Fitting a nanobody to a Suppressor of fused-like protein

A phenylalanine on a beta strand lay at the heart of this binding site, flanked by small loop residues and, on another side, by a loop rich in acidic side chains. The target was a Suppressor of fused-like domain-containing protein from Kineococcus, possibly a single domain of it, and the binder was a nanobody. All complexes were modelled, so both the structures and the binding outcomes are predictions, not measurements.

Target sequence: MSSEAPPPTDAEVRMARFVGEQLVPDGRPEIEEHLNRDGTRSLDVLTARDAPAAGFTSVSTLTLHRAPNRVDGSDVRVELVTVLGGVEPRLATGLLVASAFAAVGEAWPLRPGTVFPGVVADLLGGRTEHLLLTAPGTFPRLARYRLEADEFQGGTEVRWLQAVPLHEGERRFLLDRGLDALETRLAEAEVEFHDVGRDPLPL

Starting nanobody: QVQLVESGGGLVQAGGSLRLSCAASGITVSKSSMAWYRQDPGKQRALVARIFSSGITAYDDSVKGRFTISRDNAKNTVHLQMNSLKPEDTAVYYCNAFKVIRLSEYWGQGTQVTVSS

Modelled complex:
């Protein structure tokens, strides 16, 4: 059996163009299919090198919405996005791909506040250890996107979640005080939490 | 209001050295991605070196081993140490500050570096 996914629909092609416009308005992103380790699942991923500026890599999933995502009894279709500075583009892409496949394989609900434990430490060796999913603050137009109807489906809403590196102490604070408290502290400190080598918040 | 003020450019002989400085106000260099870009006539500005808020650095291949980007957080300044200068390093050099959270980008006015043979 071929491991290749079905081709994208016209609605998905328009969504991918919109994502590219958000991540790299004046550039050409790369779109590649990625397979999980046993080849049973496929994911199309957009990588924008030197975006939003030289030395950064922005990455978005494009076909994660095809998988159901049950959050508190509702099916909330999502995509993931991340921006990383000072990380090789392949590693930035790999981080998001590995996280997406882990979530689908384990049927983890994907929502703001979801943590991927250890994934940054395992793949990048940075000082931050985990990934946290948040609202897409860097790309606010990815908060909600209407994937248009086509001849096979009547349309659906897709929401992006932004993956950011997280320290263990910050993960513990999240568990104790909640996401709103953590996000308030990150905003007050004006932390560039896209840097895998950043110092932890003094919590 | 963010201001970036470059200094340290000038005329130097090939093989010589210059140290560029960028004094920042209205933005904290240690909480920003800071960079030096160069511009050749008729071309787009090109990255020379970047220092991320984490302290990680990145360099264009043509300057690796010759140029060093650094920052002085107490003085809120960024430096570019330019050693073993070559005539092809001649350009206008710009200080750049970038913050990912709002995609905010700021530029200095530029400083001319001229390397004579």
């Amino acid at each position: 059996m071929s491991s290749e996914a079905p081709p994208p629909t016209d609605a998905e092609v328009r969504m991918a163009r919109f994502v590219g416009e958000q991540l790299v308005p004046d550039g050409r992103p790369e779109i590649e299919e990625h397979l999980n380790r046993d080849g049973t699942r496929s994911l199309d991923v957009l990588t924008a090198r030197d975006a939003p500026a030289a030395g950064f890599t922005s990455v978005s999933t494009l076909t994660l919405h095809r998988a159901p995502n049950r959050v508190d009894g509702s099916d909330v279709r999502v995509e993931l996005v991340t921006v990383l500075g000072g990380v090789e583009p392949r590693l930035a892409t790999g981080l998001l791909v590995a996280s997406a496949f882990a979530a689908v394989g384990e049927a983890w609900p994907l929502r703001p506040g979801t943590v991927f434990p250890g994934v940054v430490a395992d793949l990048l060796g940075g000082r931050t250890e985990h990934l946290l999913l948040t609202a897409p603050g860097t790309f606010p137009r990815l908060a909600r996107y209407r994937l248009e109807a086509d001849e096979f489906q009547g349309g659906t809403e897709v929401r992006w979640l932004q993956a950011v590196p997280l320290h263990e102490g910050e993960r513990r604070f999240l568990l104790d005080r909640g996401l709103d408290a953590l996000e308030t502290r990150l905003a007050e400190a004006e932390v560039e939490f896209h840097d895998v080598g950043r110092d932890p918040l003094p919590l | 209001q963010v201001q970036l003020v470059e200094s340290g450019g000038g005329l130097v002989q090939a093989g010589g050295s210059l140290r560029l400085s960028c004094a920042a106000s209205g933005i904290t260099v240690s909480k920003s991605s800071m960079a030096w870009y160069r511009q050749d006539p008729g071309k787009q500005r090109a990255l020379v070196a970047r220092i991320f808020s984490s302290g990680i650095t990145a360099y264009d291949d043509s300057v690796k081993g010759r140029f060093t980007i650094s920052r002085d957080n107490a003085k809120n300044t960024v430096h570019l140490q330019m050693n073993s200068l070559k005539p092809e390093d001649t350009a206008v050099y710009y200080c750049n500050a970038f913050k990912v959270i709002r995609l905010s980008e700021y530029w200095g006015q530029g400083t001319q570096v001229t390397v004579s043979s």

Numbering runs sequentially along each chain, not by an antibody scheme. That central residue, target Phe56, touched all three of the nanobody's binding loops, CDR1 to CDR3. Each mutant carried one or more swaps in the nanobody and was compared with the template, the best design up to that point.

The first mutant was Phe52Tyr in CDR2, where the phenylalanine lay against target Gly55, Phe56, Gly85 and Gly86. Predicted binding was stronger, and this became the template. Tyrosine kept the packing and hydrogen-bonded to the backbone of Gly55 and Gly86, while binder Val100 and Ile101 gained backbone hydrogen bonds with target Thr138. Glycines leave the main chain accessible, which probably suited a flat ring tipped with a hydroxyl.

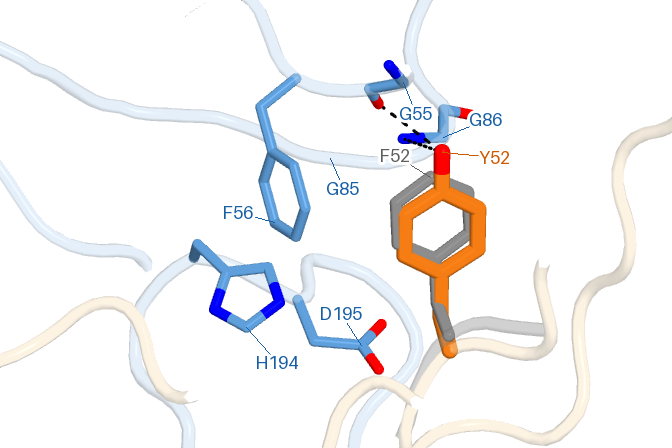
Phe52Tyr beside target Gly55, Phe56, Gly85 and Gly86, with the old side chain gray, the new one orange and target residues blue. In every panel, a dashed line is a polar contact in that particular model; the text goes by what most predictions agree on, which may be fewer bonds.

Lys99Tyr, Ile101Thr and Leu103Asp came together in CDR3. The lysine had formed a salt bridge with target Glu192, the isoleucine had touched Thr138 and Phe193, and the leucine had rested on Pro52 and Thr138. This mutant ranked lower. Tyr99 touched Glu192 without the charge pairing, Thr101 hydrogen-bonded to Glu192 but lost Thr138, and Asp103 found no lasting partner. Removing a positive charge and adding a negative one may have been costly near an acidic loop, though no single swap could be blamed.

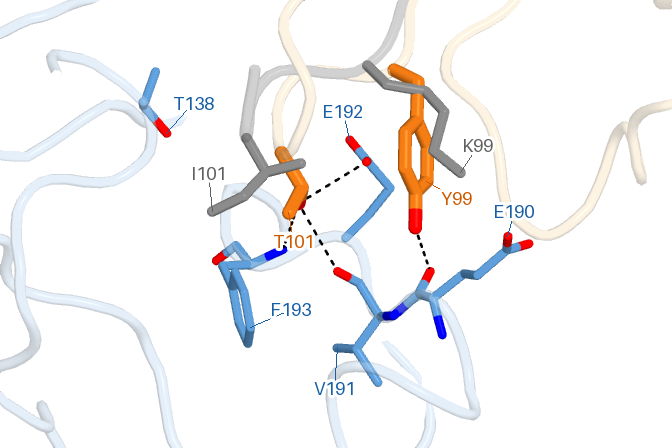
Ile101Thr and Lys99Tyr near target Thr138, Glu190, Glu192 and Phe193.

Val100Leu enlarged a CDR3 side chain that sat among target Phe56, Val83 and His194, its backbone bonded to Thr138 and Glu192. The modelled interface deteriorated sharply. Leucine reached target Pro52 but left Phe56, and binder positions 100 and 101 lost backbone bonds to Thr138. The longer side chain seemed to fit poorly enough to disturb the loop around it.

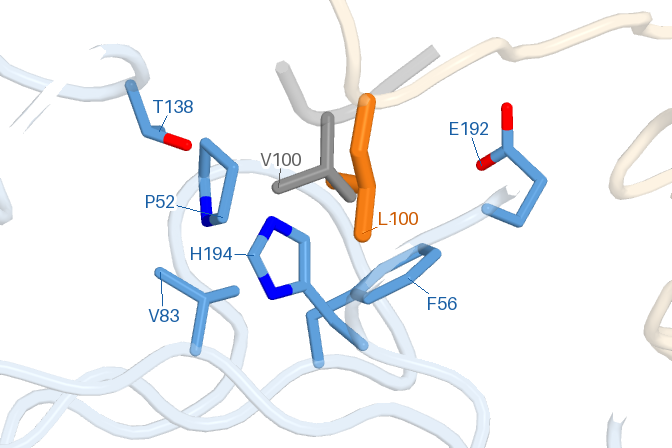
Val100Leu among target Pro52, Phe56, Val83 and His194.

In CDR2, Ser54Arg replaced a serine that touched target Gly197 and hydrogen-bonded to Asp195 through both backbone and side chain. Predicted binding was much weaker. Arginine reached Arg198 and made a salt bridge with Asp199, but it gave up the Asp195 bonds and came close to target Arg127. The new ion pair apparently could not offset the lost bonds and the nearby like charge.

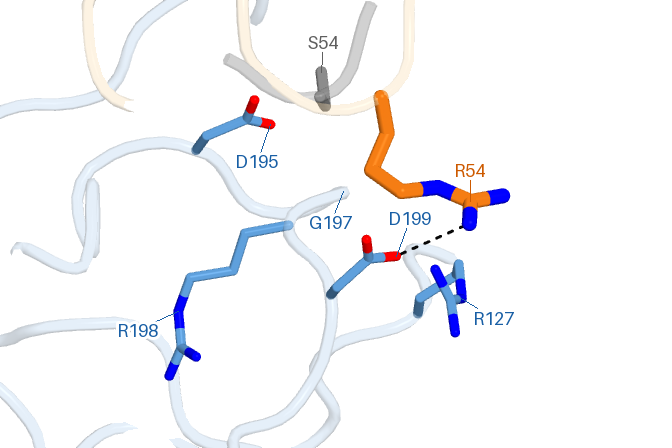
Ser54Arg with target Arg127, Asp195, Arg198 and Asp199.

Another mutant combined Lys31Tyr and Ser33Val in CDR1 with Lys99Tyr. Lys31 had hydrogen-bonded to the backbone of target Ala189, Ser33 had touched Phe56, and Lys99 had paired with Glu192. The predicted effect was strongly negative. The nanobody could no longer be placed reliably, so there were no new contacts to interpret. Losing both lysines beside the acidic loop was one possible cause, but the swaps were not separated.

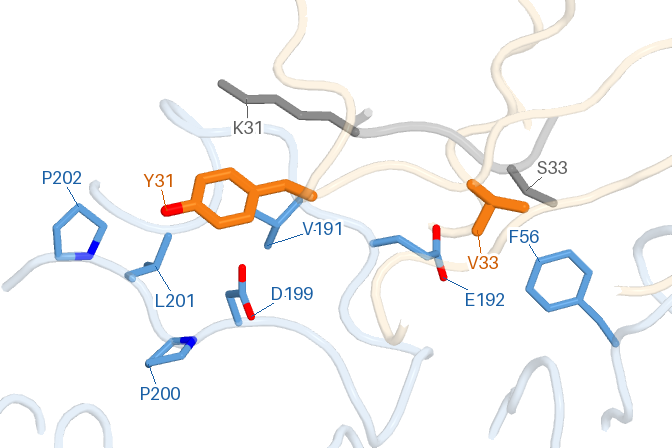
Lys31Tyr and Ser33Val with target residues including Phe56, Val191 and Glu192.

Ile56Lys changed a CDR2 residue that had no consistent contact with the target. The mutant ranked about level with the template, which stayed in place. Lysine reached a hydrogen bond with the backbone of target Gly86, but such a bond from a flexible side chain may be worth little when water competes for it.

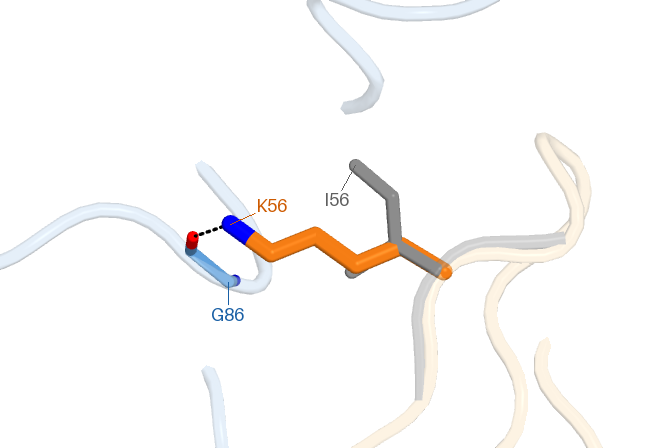
Ile56Lys beside target Gly86.

Tyr52Asp exchanged the ring lying over target Gly55, Phe56, Gly85 and Gly86 for a short acid. This design ranked far lower, and its position on the target became uncertain. Aspartate can neither cover that surface nor donate a hydrogen bond to a backbone carbonyl. Since both phenylalanine and tyrosine had docked here, the ring probably served as an anchor.

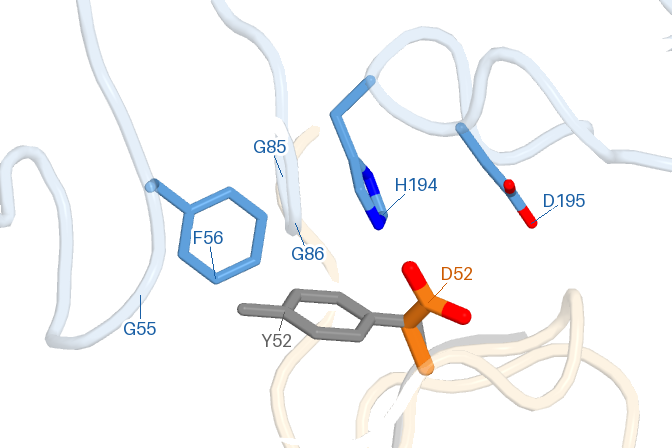
Tyr52Asp near target Gly55, Phe56, Gly85 and Gly86.

In CDR3, Phe98Leu trimmed a side chain that touched target Pro52, Ala53 and Phe56. Predicted binding was essentially unchanged, and the swap was not adopted. Leucine kept only the Phe56 contact, suggesting that hydrophobic cover for that ring was enough at this position.

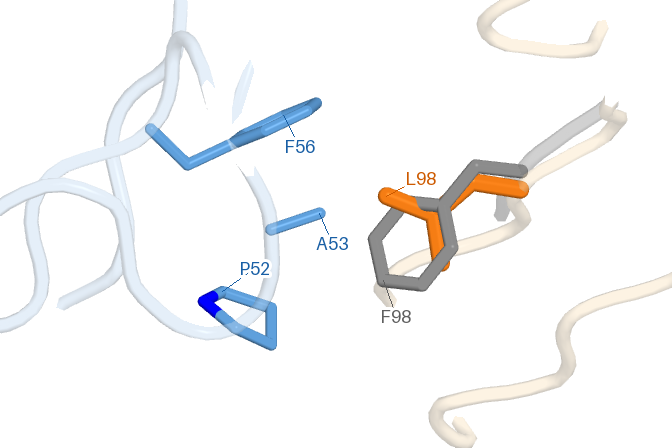
Phe98Leu with target Pro52, Ala53 and Phe56.

Ser33Glu put an acid in place of the small CDR1 residue touching target Phe56. The modelled interface deteriorated. Glutamate still touched Phe56 and hydrogen-bonded to His194, but it lay near target Glu192 and Asp195, and binder Ser53 lost its backbone bond to Asp195. Repulsion between the acids was the likely cost.

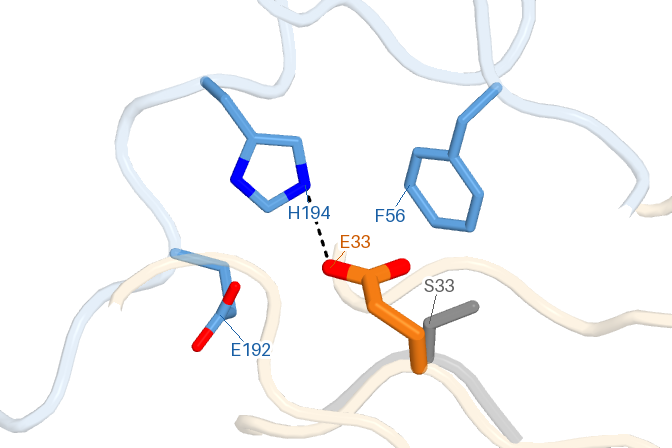
Ser33Glu near target Phe56, Glu192 and His194.

Ser53Asn altered a CDR2 serine that touched target Glu192 and hydrogen-bonded to Asp195. The predicted effect was neutral, and the template was kept. Asparagine rested against Asp195 without those bonds, while binder Lys99 gained a salt bridge with target Glu190. The changes may have balanced, or the serine's bonds may have contributed little.

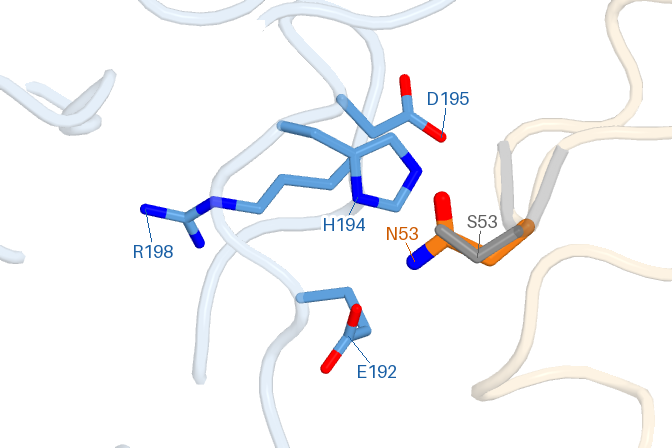
Ser53Asn with target Glu192, His194, Asp195 and Arg198.

Ile56Lys, Phe98Leu and Ile101Thr were then combined. In the template, binder Ile56 had no regular partner, Phe98 touched target Pro52, Ala53 and Phe56, and Ile101 met Thr138 and Phe193. Predicted binding was stronger, and all three swaps were carried forward. Lys56 and Leu98 made the same contacts as they had alone. Thr101 kept the isoleucine's contacts and added hydrogen bonds with target Glu192 and the backbone of Val191 and Phe193, while binder Lys31 gained a salt bridge with Glu190. Threonine's hydroxyl was a plausible source of the gain, since the other swaps had been neutral singly. However, it was never tested alone and had also appeared in a lower-ranked mutant, so the credit belonged to the combination.

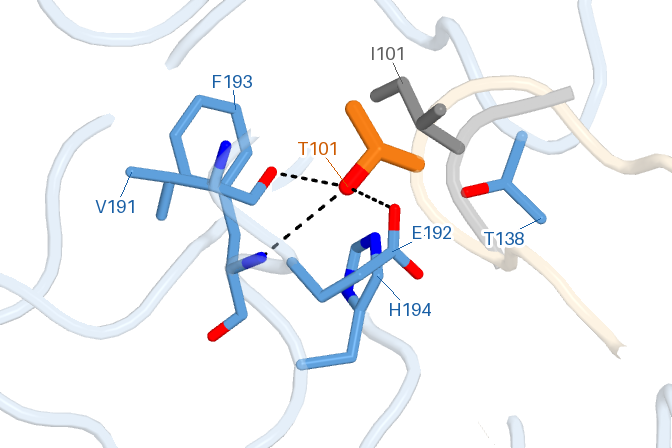
Ile101Thr with target Thr138, Val191, Glu192 and Phe193.

The following mutant carried Tyr52Phe, Leu98Phe and Thr101Gly. Tyr52 had bonded to target Gly55 and Gly86, Leu98 had touched Phe56, and Thr101 had linked Thr138 with the stretch from Val191 to Phe193. It ranked far below the template. Phe98 recovered target Pro52 and Ala53, but Phe52 lacked the tyrosine's hydrogen bonds, and Gly101 only grazed Gly137 and Thr138. The losses at binder positions 52 and 101 probably both mattered, and glycine may also have loosened CDR3.

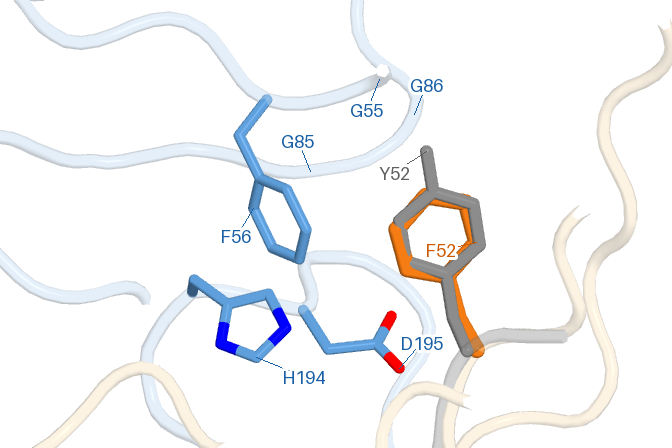
Tyr52Phe beside target Gly55, Phe56, Gly85 and Gly86.

Val100Leu was tried on this template too, where the valine touched target Pro52, Phe56, Val83 and His194. The predicted effect was strongly negative. This time leucine held Phe56 and gained a backbone bond to His194, but it lost Val83. Neighboring Thr101 lost its packing on Phe193 and a bond to Thr138. In both backgrounds leucine dropped one of valine's partners and unsettled the next residue, suggesting a space sized for valine.

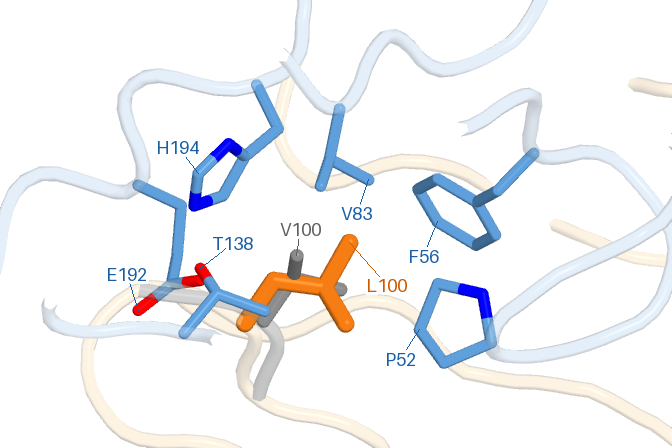
Val100Leu with target Phe56, Val83, Thr138 and His194.

Arg102Lys changed a CDR3 residue that merely brushed target Gly137. The modelled interface was about as good as before, and arginine stayed. Lysine made the same faint contact and carried the same charge, so the target presumably had little means of telling them apart.

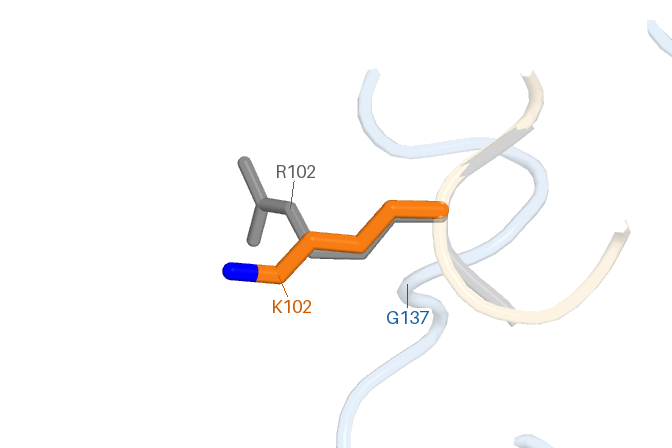
Arg102Lys near target Gly137.

Ala58Leu enlarged a CDR2 residue with no persistent target contact. The mutant ranked higher and became the template. Leucine made only glancing contact with target Gly55, too little to explain the gain.

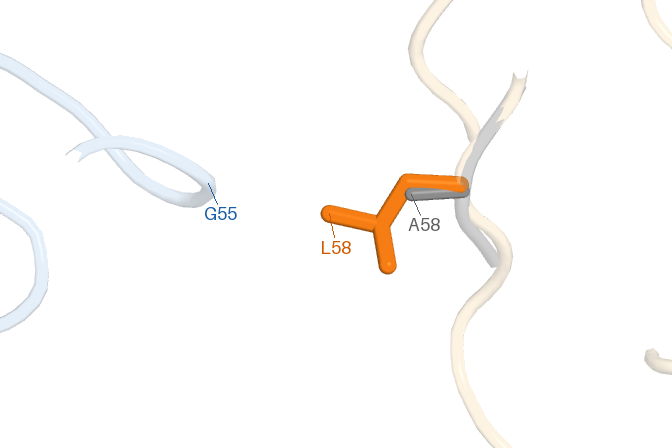
Ala58Leu near target Gly55.

That design was the best overall, carrying Phe52Tyr, Ile56Lys, Ala58Leu, Phe98Leu and Ile101Thr. It ranked far above the starting nanobody, and its interface was predicted with confidence.

Final nanobody: QVQLVESGGGLVQAGGSLRLSCAASGITVSKSSMAWYRQDPGKQRALVARIYSSGKTLYDDSVKGRFTISRDNAKNTVHLQMNSLKPEDTAVYYCNALKVTRLSEYWGQGTQVTVSS

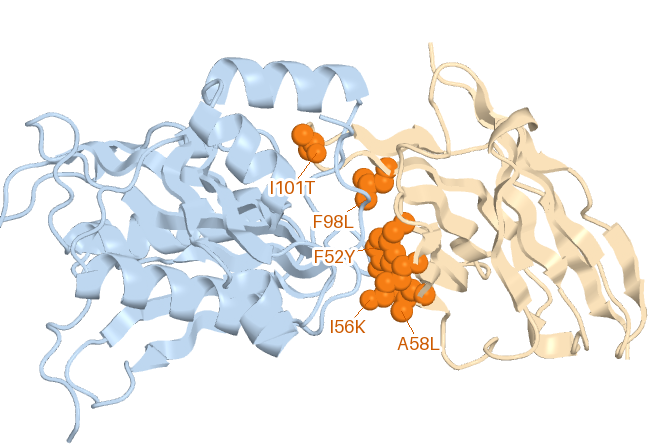
The whole final complex, with the target pale blue, the nanobody pale orange and the side chains that differ from the start as orange spheres.

Taken together, the predictions favored a nanobody that surrounded target Phe56 with well-fitted side chains and hydrogen-bonded to the loops nearby. Binder position 52 called for an aromatic ring, preferably tyrosine, to reach the backbone of target Gly55 and Gly86. Position 100 favored compact valine against Phe56, Val83 and His194, while position 98 accepted either leucine or phenylalanine. Serine suited position 54 beside target Asp195. Threonine at 101 tied Thr138 to the acidic loop, although its support came from combined swaps. The best design also kept Lys31 and Lys99 facing target Glu190 and Glu192, and Leu103 on Pro52.

The conservative swaps at binder positions 53 and 102 made little predicted difference, as did lysine at 56 alone, and leucine was favored at 58 for unclear reasons. The predictions argued against an acid at 33 or 52, arginine at 54 and leucine at 100. With less certainty, they also disfavored removing the lysines facing the acidic loop or reducing position 101 to glycine.